# Binding a leucine-rich patch on an HPr domain

A serine flanked by leucines, at the point where a helix gives way to a loop, marks the binding site on this HPr domain-containing protein from Lachnospiraceae. The binder is a helical miniprotein of 94 residues. Every structure and outcome here is predicted, and none is measured.

Target sequence: MTYTKLSALIWNRSSDRLGYVFERGVDMKERKIRLKSVEDAKNFVKVTTGCDFDVDLYDNSIVIDAKSILGVLSLDLRHVLVVSYNGENEELEAFLDSHMNGIEKIA

Starting binder: QNLSPRTLRRVREILRNIIRNLSEEAEAEAESEETLRAIEEFKAALEEIVEEFRSKRAFKRALRELVEEYGIDKEIADLVKEGVDYAVAKAERQ

Predicted starting complex, target first:
């Protein structure tokens, strides 16, 4: 019973719901940014909360909801972070563009 | 409330990140050696109460005393207080 039910759930995910989620994952945009201050983090969250879609923020294997200010501040902001999302928002793109210039290779 | 050693370590890690982020911002804005020294003393005091963390209530009480002593911005103090609740909740979910 449970084993058969699990297989059906996996199949439905592949042919129906997973296909949508899988394509969303394939269409995911990933942008590298640095948040240099608490003010940057607050502005980031202000922008992400205006998005109609989920926005994730990664620090290596740690992922948090980019719409949570405490989630963002719980990360080591000295690191280059990865913003992951599937959608379009002009304010988000503008924010990411202006904060990717803070990512510099050590000379 | 008795948190596990693993939970306490995770709470301390999260709080260390918050303290680091806030102190770096304050140091970047400091315009005098006196201000920088005050930031270093506040950071050291904060790190000490983080390492002694046992409960949300005790930590928040110690934090209030430090905020008053050093005149810390209310917004930052509020973020740290909320951060304690976040840190415990996240650590217990893991």
């Amino acid at each position: 019973m449970t084993y058969t039910k699990l297989s059906a759930l996996i199949w439905n995910r592949s042919s129906d719901r997973l296909g949508y989620v899988f394509e969303r994952g394939v269409d995911m945009k990933e942008r590298k940014i640095r948040l240099k201050s608490v003010e940057d983090a607050k502005n980031f969250v202000k922008v992400t909360t205006g998005c109609d879609f989920d926005v994730d923020l990664y620090d290596n294997s740690i992922v948090i909801d980019a719409k949570s200010i405490l989630g963002v501040l719980s990360l080591d902001l000295r690191h280059v972070l990865v913003v992951s999302y599937n959608g379009e928002n002009e304010e988000l793109e503008a924010f990411l563009d202006s904060h990717m210039n803070g990512i510099e290779k050590i000379a | 409330q008795n948190l596990s050693p693993r939970t306490l370590r995770r709470v301390r890690e999260i709080l260390r990140n918050i303290i680091r982020n806030l102190s770096e911002e304050a140091e970047a804005e400091a315009e005098s050696e006196e201000t920088l020294r005050a930031i270093e003393e506040f950071k050291a005091a904060l790190e000490e109460i983080v390492e002694e963390f046992r409960s949300k209530r005790a930590f928040k009480r110690a934090l209030r005393e430090l905020v008053e002593e050093y005149g810390i911005d209310k917004e930052i103090a509020d973020l740290v207080k909320e951060g304690v609740d976040y840190a415990v909740a996240k650590a217990e979910r893991q």

That serine is target Ser74. Binder helix 1 runs past it and the following loop, while helix 4 lies against target Leu70, Gly71 and Leu73. Each mutant is compared with the parent, the best design so far.

## 1. Arg20→Lys and Asn21→Glu

In helix 1, binder Arg20 forms a salt bridge with target Asp76 and rests against Arg78. Binder Asn21 hydrogen-bonds to the target backbone at Leu73, Leu75 and Leu77. The mutant ranks far lower and has no reliable docked position. Glutamate cannot donate hydrogen bonds as an amide does, which may matter, but the two changes cannot be separated.

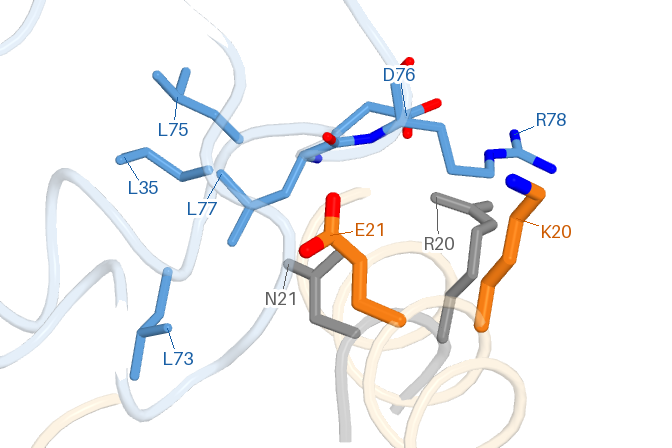
Arg20→Lys and Asn21→Glu laid onto the parent's pose, with old side chains gray, new ones orange, and target residues including Leu73, Asp76 and Arg78 blue. The close-ups each come from a single predicted structure, whose polar contacts are dashed; some don't hold up in repeat predictions, and the text doesn't count them.

## 2. Ile18→Val

Binder Ile18, in helix 1, leans on target Leu73. With valine the design is predicted to bind worse, and its placement becomes uncertain. Being one carbon smaller, valine probably fills this hydrophobic contact less well.

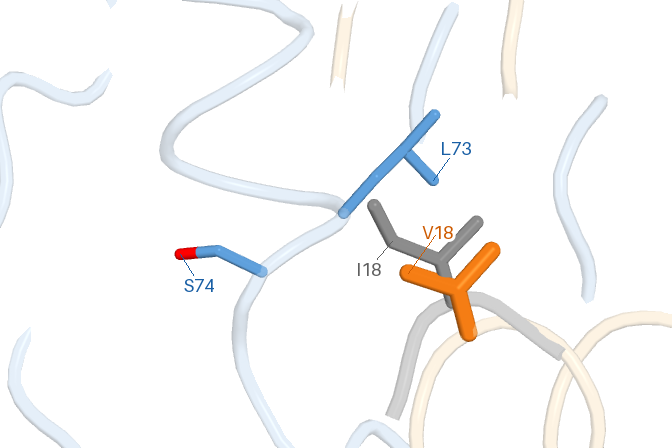
Ile18→Val overlaid on the parent's pose, beside target Leu73 and Ser74.

## 3. Asn21→Phe and Glu82→Phe

Binder Asn21 bonds to the target backbone, while Glu82 in helix 4 touches target Leu70. The result is a large predicted loss. No dependable complex emerges. Phenylalanine cannot replace the amide's hydrogen bonds, although either ring could be responsible.

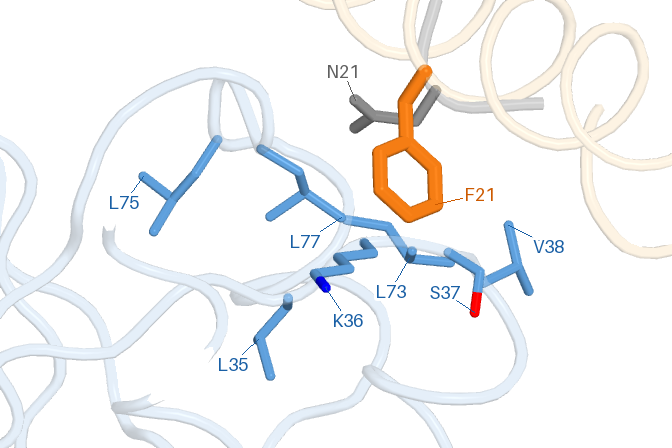
Asn21→Phe on the parent's pose, near target Val38, Leu73, Leu75 and Leu77.

## 4. Tyr86→Gln

Binder Tyr86, in helix 4, covers target Leu70 and Gly71. Glutamine is inferior by the score and leaves the binding geometry unresolved. A glycine exposes a flat stretch of helix, which a ring likely covers better than a flexible polar chain.

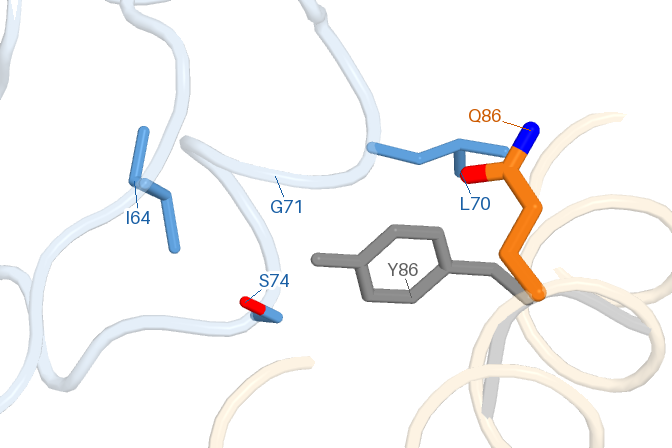
Tyr86→Gln superimposed on the parent's pose, with target Leu70, Gly71 and Ser74.

## 5. Asn21→Val

Here binder Asn21, which bonds to the backbone of target Leu73, Leu75 and Leu77, changes alone. The mutant is predicted to bind far worse. It cannot be placed with confidence. Valine is similar in size but branched and nonpolar, suggesting that the amide's hydrogen bonds anchor helix 1.

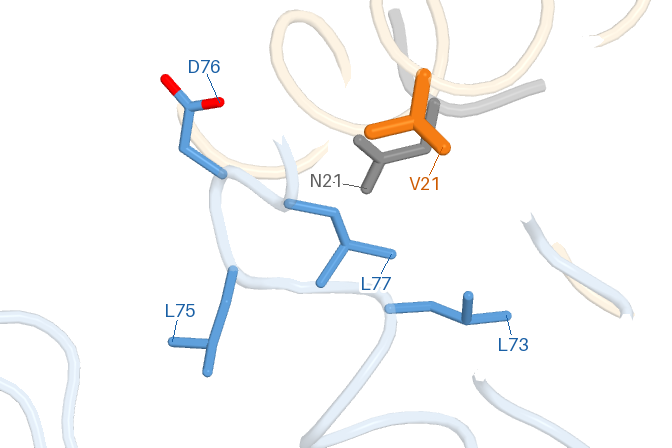
Asn21→Val on the parent's pose, facing target Leu73, Leu75 and Leu77.

## 6. Asn17→Asp

Binder Asn17, in helix 1, hydrogen-bonds to the backbone of target Ser74 and contacts Leu75. Aspartate ranks lower, with no trustworthy pose. It keeps the shape but lacks a hydrogen-bond donor, and its charge may also be unwelcome near target Asp76.

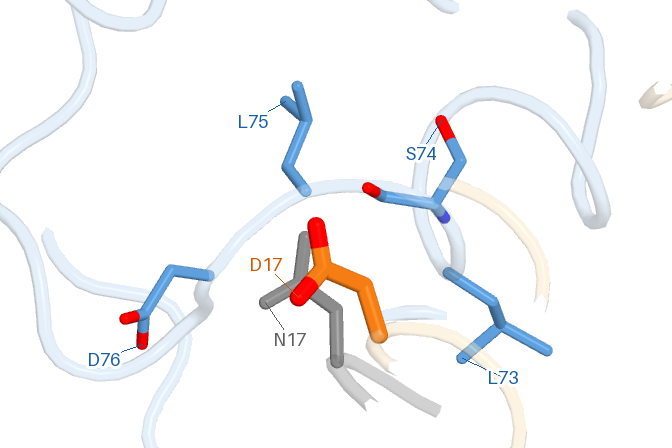
Asn17→Asp with target Ser74, Leu75 and Asp76.

## 7. Tyr86→Ala

The binder ring lying over target Leu70 and Gly71 is cut back to a methyl group. A large predicted loss follows, and the docking is uncertain. Alanine costs more than glutamine, consistent with a need to cover this surface.

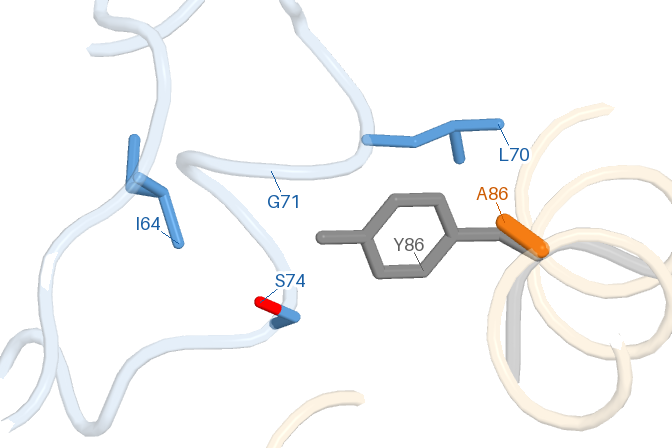
Tyr86→Ala laid onto the parent's pose, opposite target Leu70 and Gly71.

## 8. Glu82→Asn

Binder Glu82 rests against the hydrophobic target Leu70. Asparagine is predicted to bind better, and this mutant becomes the parent. The new residue only grazes Leu70. Elsewhere, binder Glu24 leaves target Arg78, and binder Glu25 nears the like-charged target Glu39. These contacts do not explain the gain, though a shorter side chain may fit more easily beside the leucine.

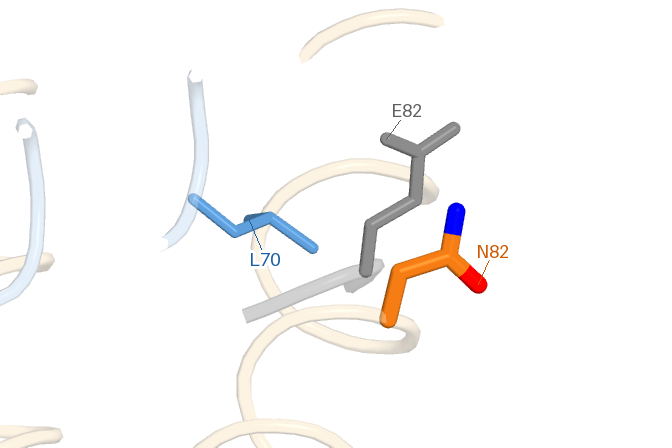
Glu82→Asn beside target Leu70.

## 9. Gly83→Ala and Tyr86→Phe

In helix 4, binder Gly83 lightly brushes target Leu70, and Tyr86 now covers target Leu70, Gly71 and Ser74. The pair ranks lower. Both new residues keep those contacts, but helix 1 adjusts: binder Ile18 replaces Ile14 against target Ser74, Arg20 stops packing against target Arg78, and Glu25 loses its backbone bond to target Val38. The added methyl or the missing hydroxyl might shift how the binder sits.

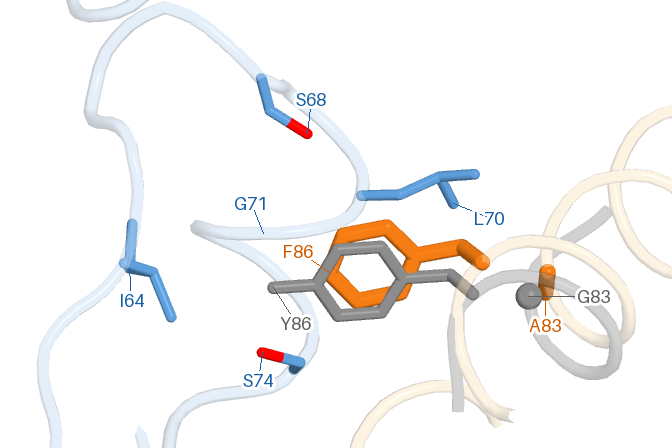
Gly83→Ala and Tyr86→Phe with target Leu70, Gly71 and Ser74.

## 10. Leu79→Lys

Binder Leu79, in helix 4, makes a hydrophobic contact with target Leu73. Lysine is superior by the score and is carried forward. It merely skims target Leu70, but binder Asn21 now nestles against target Val38 and Leu73. Binder Ile18 moves from target Leu73 to Ser74, which Ile14 leaves, and binder Glu25 loses its backbone bond to Val38. The benefit may come from seating Asn21 more snugly.

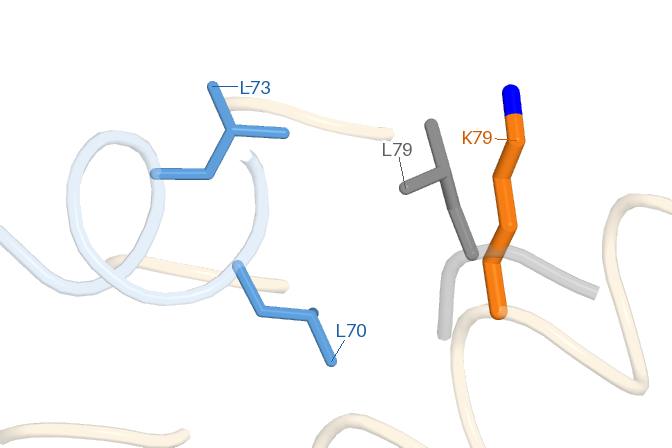
Leu79→Lys near target Leu70 and Leu73.

## 11. Gly83→Ala

Binder Gly83, in marginal contact with target Leu70, now changes alone. The mutant ranks far lower. Alanine adds no real packing, while binder Glu24 loses its hold on target Val38 and binder Tyr86 leaves target Ser74. Even a methyl group seems to hinder the close approach of helix 4, which also fits mutant 9.

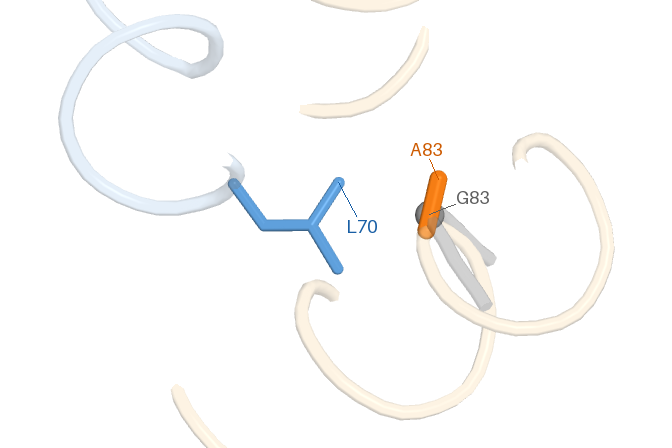
Gly83→Ala next to target Leu70.

## 12. Glu24→Arg

In this parent, Glu24 of helix 1 touches target Val38 and hydrogen-bonds to its backbone. Arginine is predicted to bind far worse. It finds no lasting partner, and binder Asn21 also loses contact with Val38. That valine begins a target helix, where exposed backbone NH groups probably suit a carboxylate much better than a positive charge.

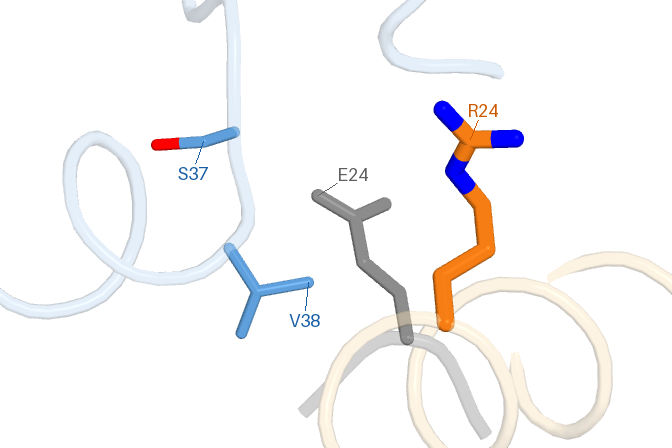
Glu24→Arg with target Ser37 and Val38.

## 13. Asn21→Trp

Binder Asn21 now sits among target Val38, Leu73 and Leu77, bonding to the backbone of Leu73 and Leu75. Tryptophan is far inferior by the score, and no convincing arrangement is found. Its indole is probably too bulky to reproduce the amide's bonds in this niche.

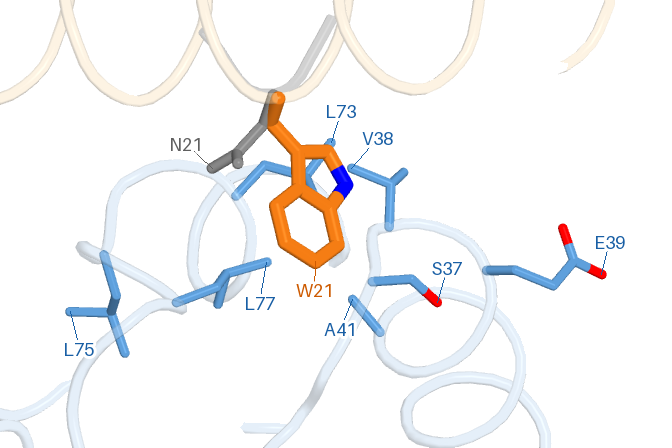
Asn21→Trp overlaid on the parent's pose, among target Val38, Leu73, Leu75 and Leu77.

## 14. Asn21→Ile

Isoleucine replaces the same binder amide, bonded to target Leu73 and Leu75. The predicted loss is large, and the pose is undetermined. Although the surrounding side chains are hydrophobic, the target backbone between them apparently needs a polar partner.

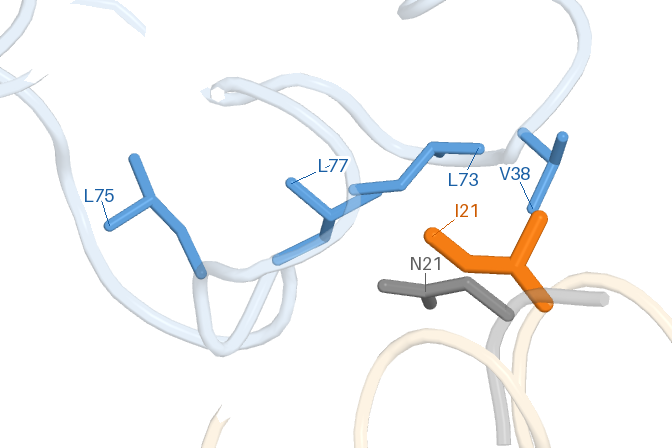
Asn21→Ile on the parent's pose, with target Val38, Leu73, Leu75 and Leu77.

## 15. Asn82→Glu and Tyr86→Phe

Binder Asn82 just reaches target Leu70, and binder Tyr86 spans target Leu70, Gly71 and Ser74. Together the changes rank lower. Local contacts persist, but binder Glu24 loses its hydrogen bond to target Val38. Restoring glutamate may undo the gain of mutant 8, so the value of the tyrosine hydroxyl remains open.

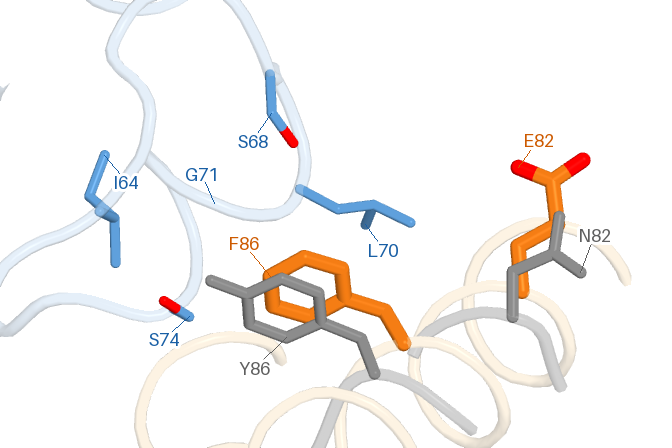
Asn82→Glu and Tyr86→Phe near target Leu70, Gly71 and Ser74.

## 16. Ala44→Glu and Ala45→Gly

Both alanines lie in binder helix 2 and make no persistent contact with the target. The mutant brings a predicted gain, and both changes are kept. Neither new residue engages the target, so the contacts offer no explanation, and neither change can be credited alone.

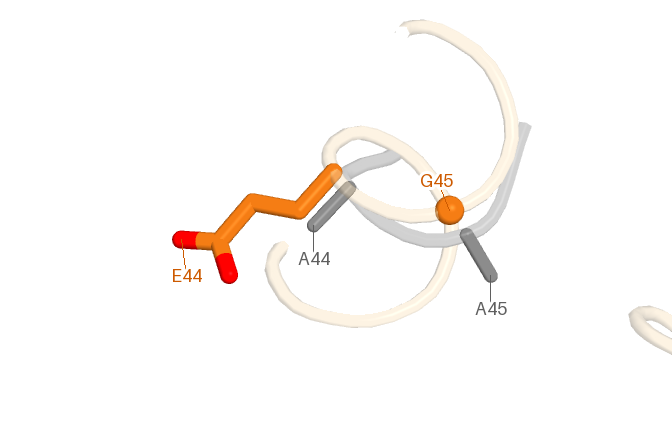
Ala44→Glu and Ala45→Gly, with no target residue close enough to draw.

## 17. Asn82→Asp

Binder Asn82, at the fringe of target Leu70, becomes its acidic counterpart. The ranking is essentially unchanged, and the parent keeps asparagine. Aspartate makes the same glancing contact, suggesting that length matters more than charge here.

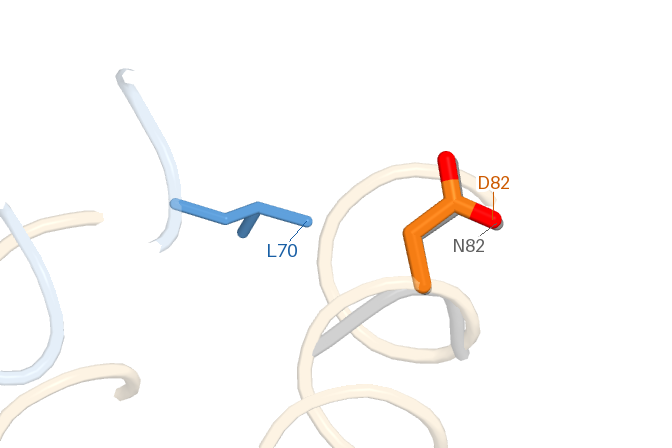
Asn82→Asp beside target Leu70.

## The final design and what the target wants

The best design is mutant 16, which carries Ala44→Glu, Ala45→Gly, Leu79→Lys and Glu82→Asn. It is predicted to bind far better than the start, with a confidently modelled interface.

Final binder: QNLSPRTLRRVREILRNIIRNLSEEAEAEAESEETLRAIEEFKEGLEEIVEEFRSKRAFKRALRELVEEYGIDKEIADKVKNGVDYAVAKAERQ

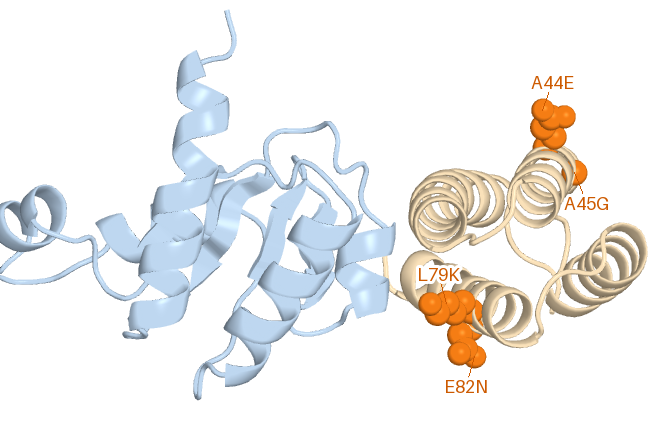
The final complex, with the target pale blue, the binder pale orange and side chains that differ from the start as orange spheres.

The predictions favor a helix 1 that hydrogen-bonds to the target's backbone. Binder Asn21 is central, placing a small amide against target Leu73 and Leu75. Binder Asn17 does likewise at target Ser74, and Glu24 offers a carboxylate to target Val38. At binder position 18, isoleucine is preferred to valine.

On helix 4, they favor an aromatic ring at position 86 over target Leu70 and Gly71, glycine at 83, a short polar residue at 82, and lysine over leucine at 79. Around this core, binder Arg20 pairs with target Asp76, binder Glu25 and Glu29 pair with target Lys42, and binder Lys90 bonds to the backbone of target Val63, though none of these is tested alone.

The predictions argue against hydrophobic or bulky residues at binder position 21, aspartate at 17, arginine at 24, even a methyl group at 83, and removal of the ring at 86.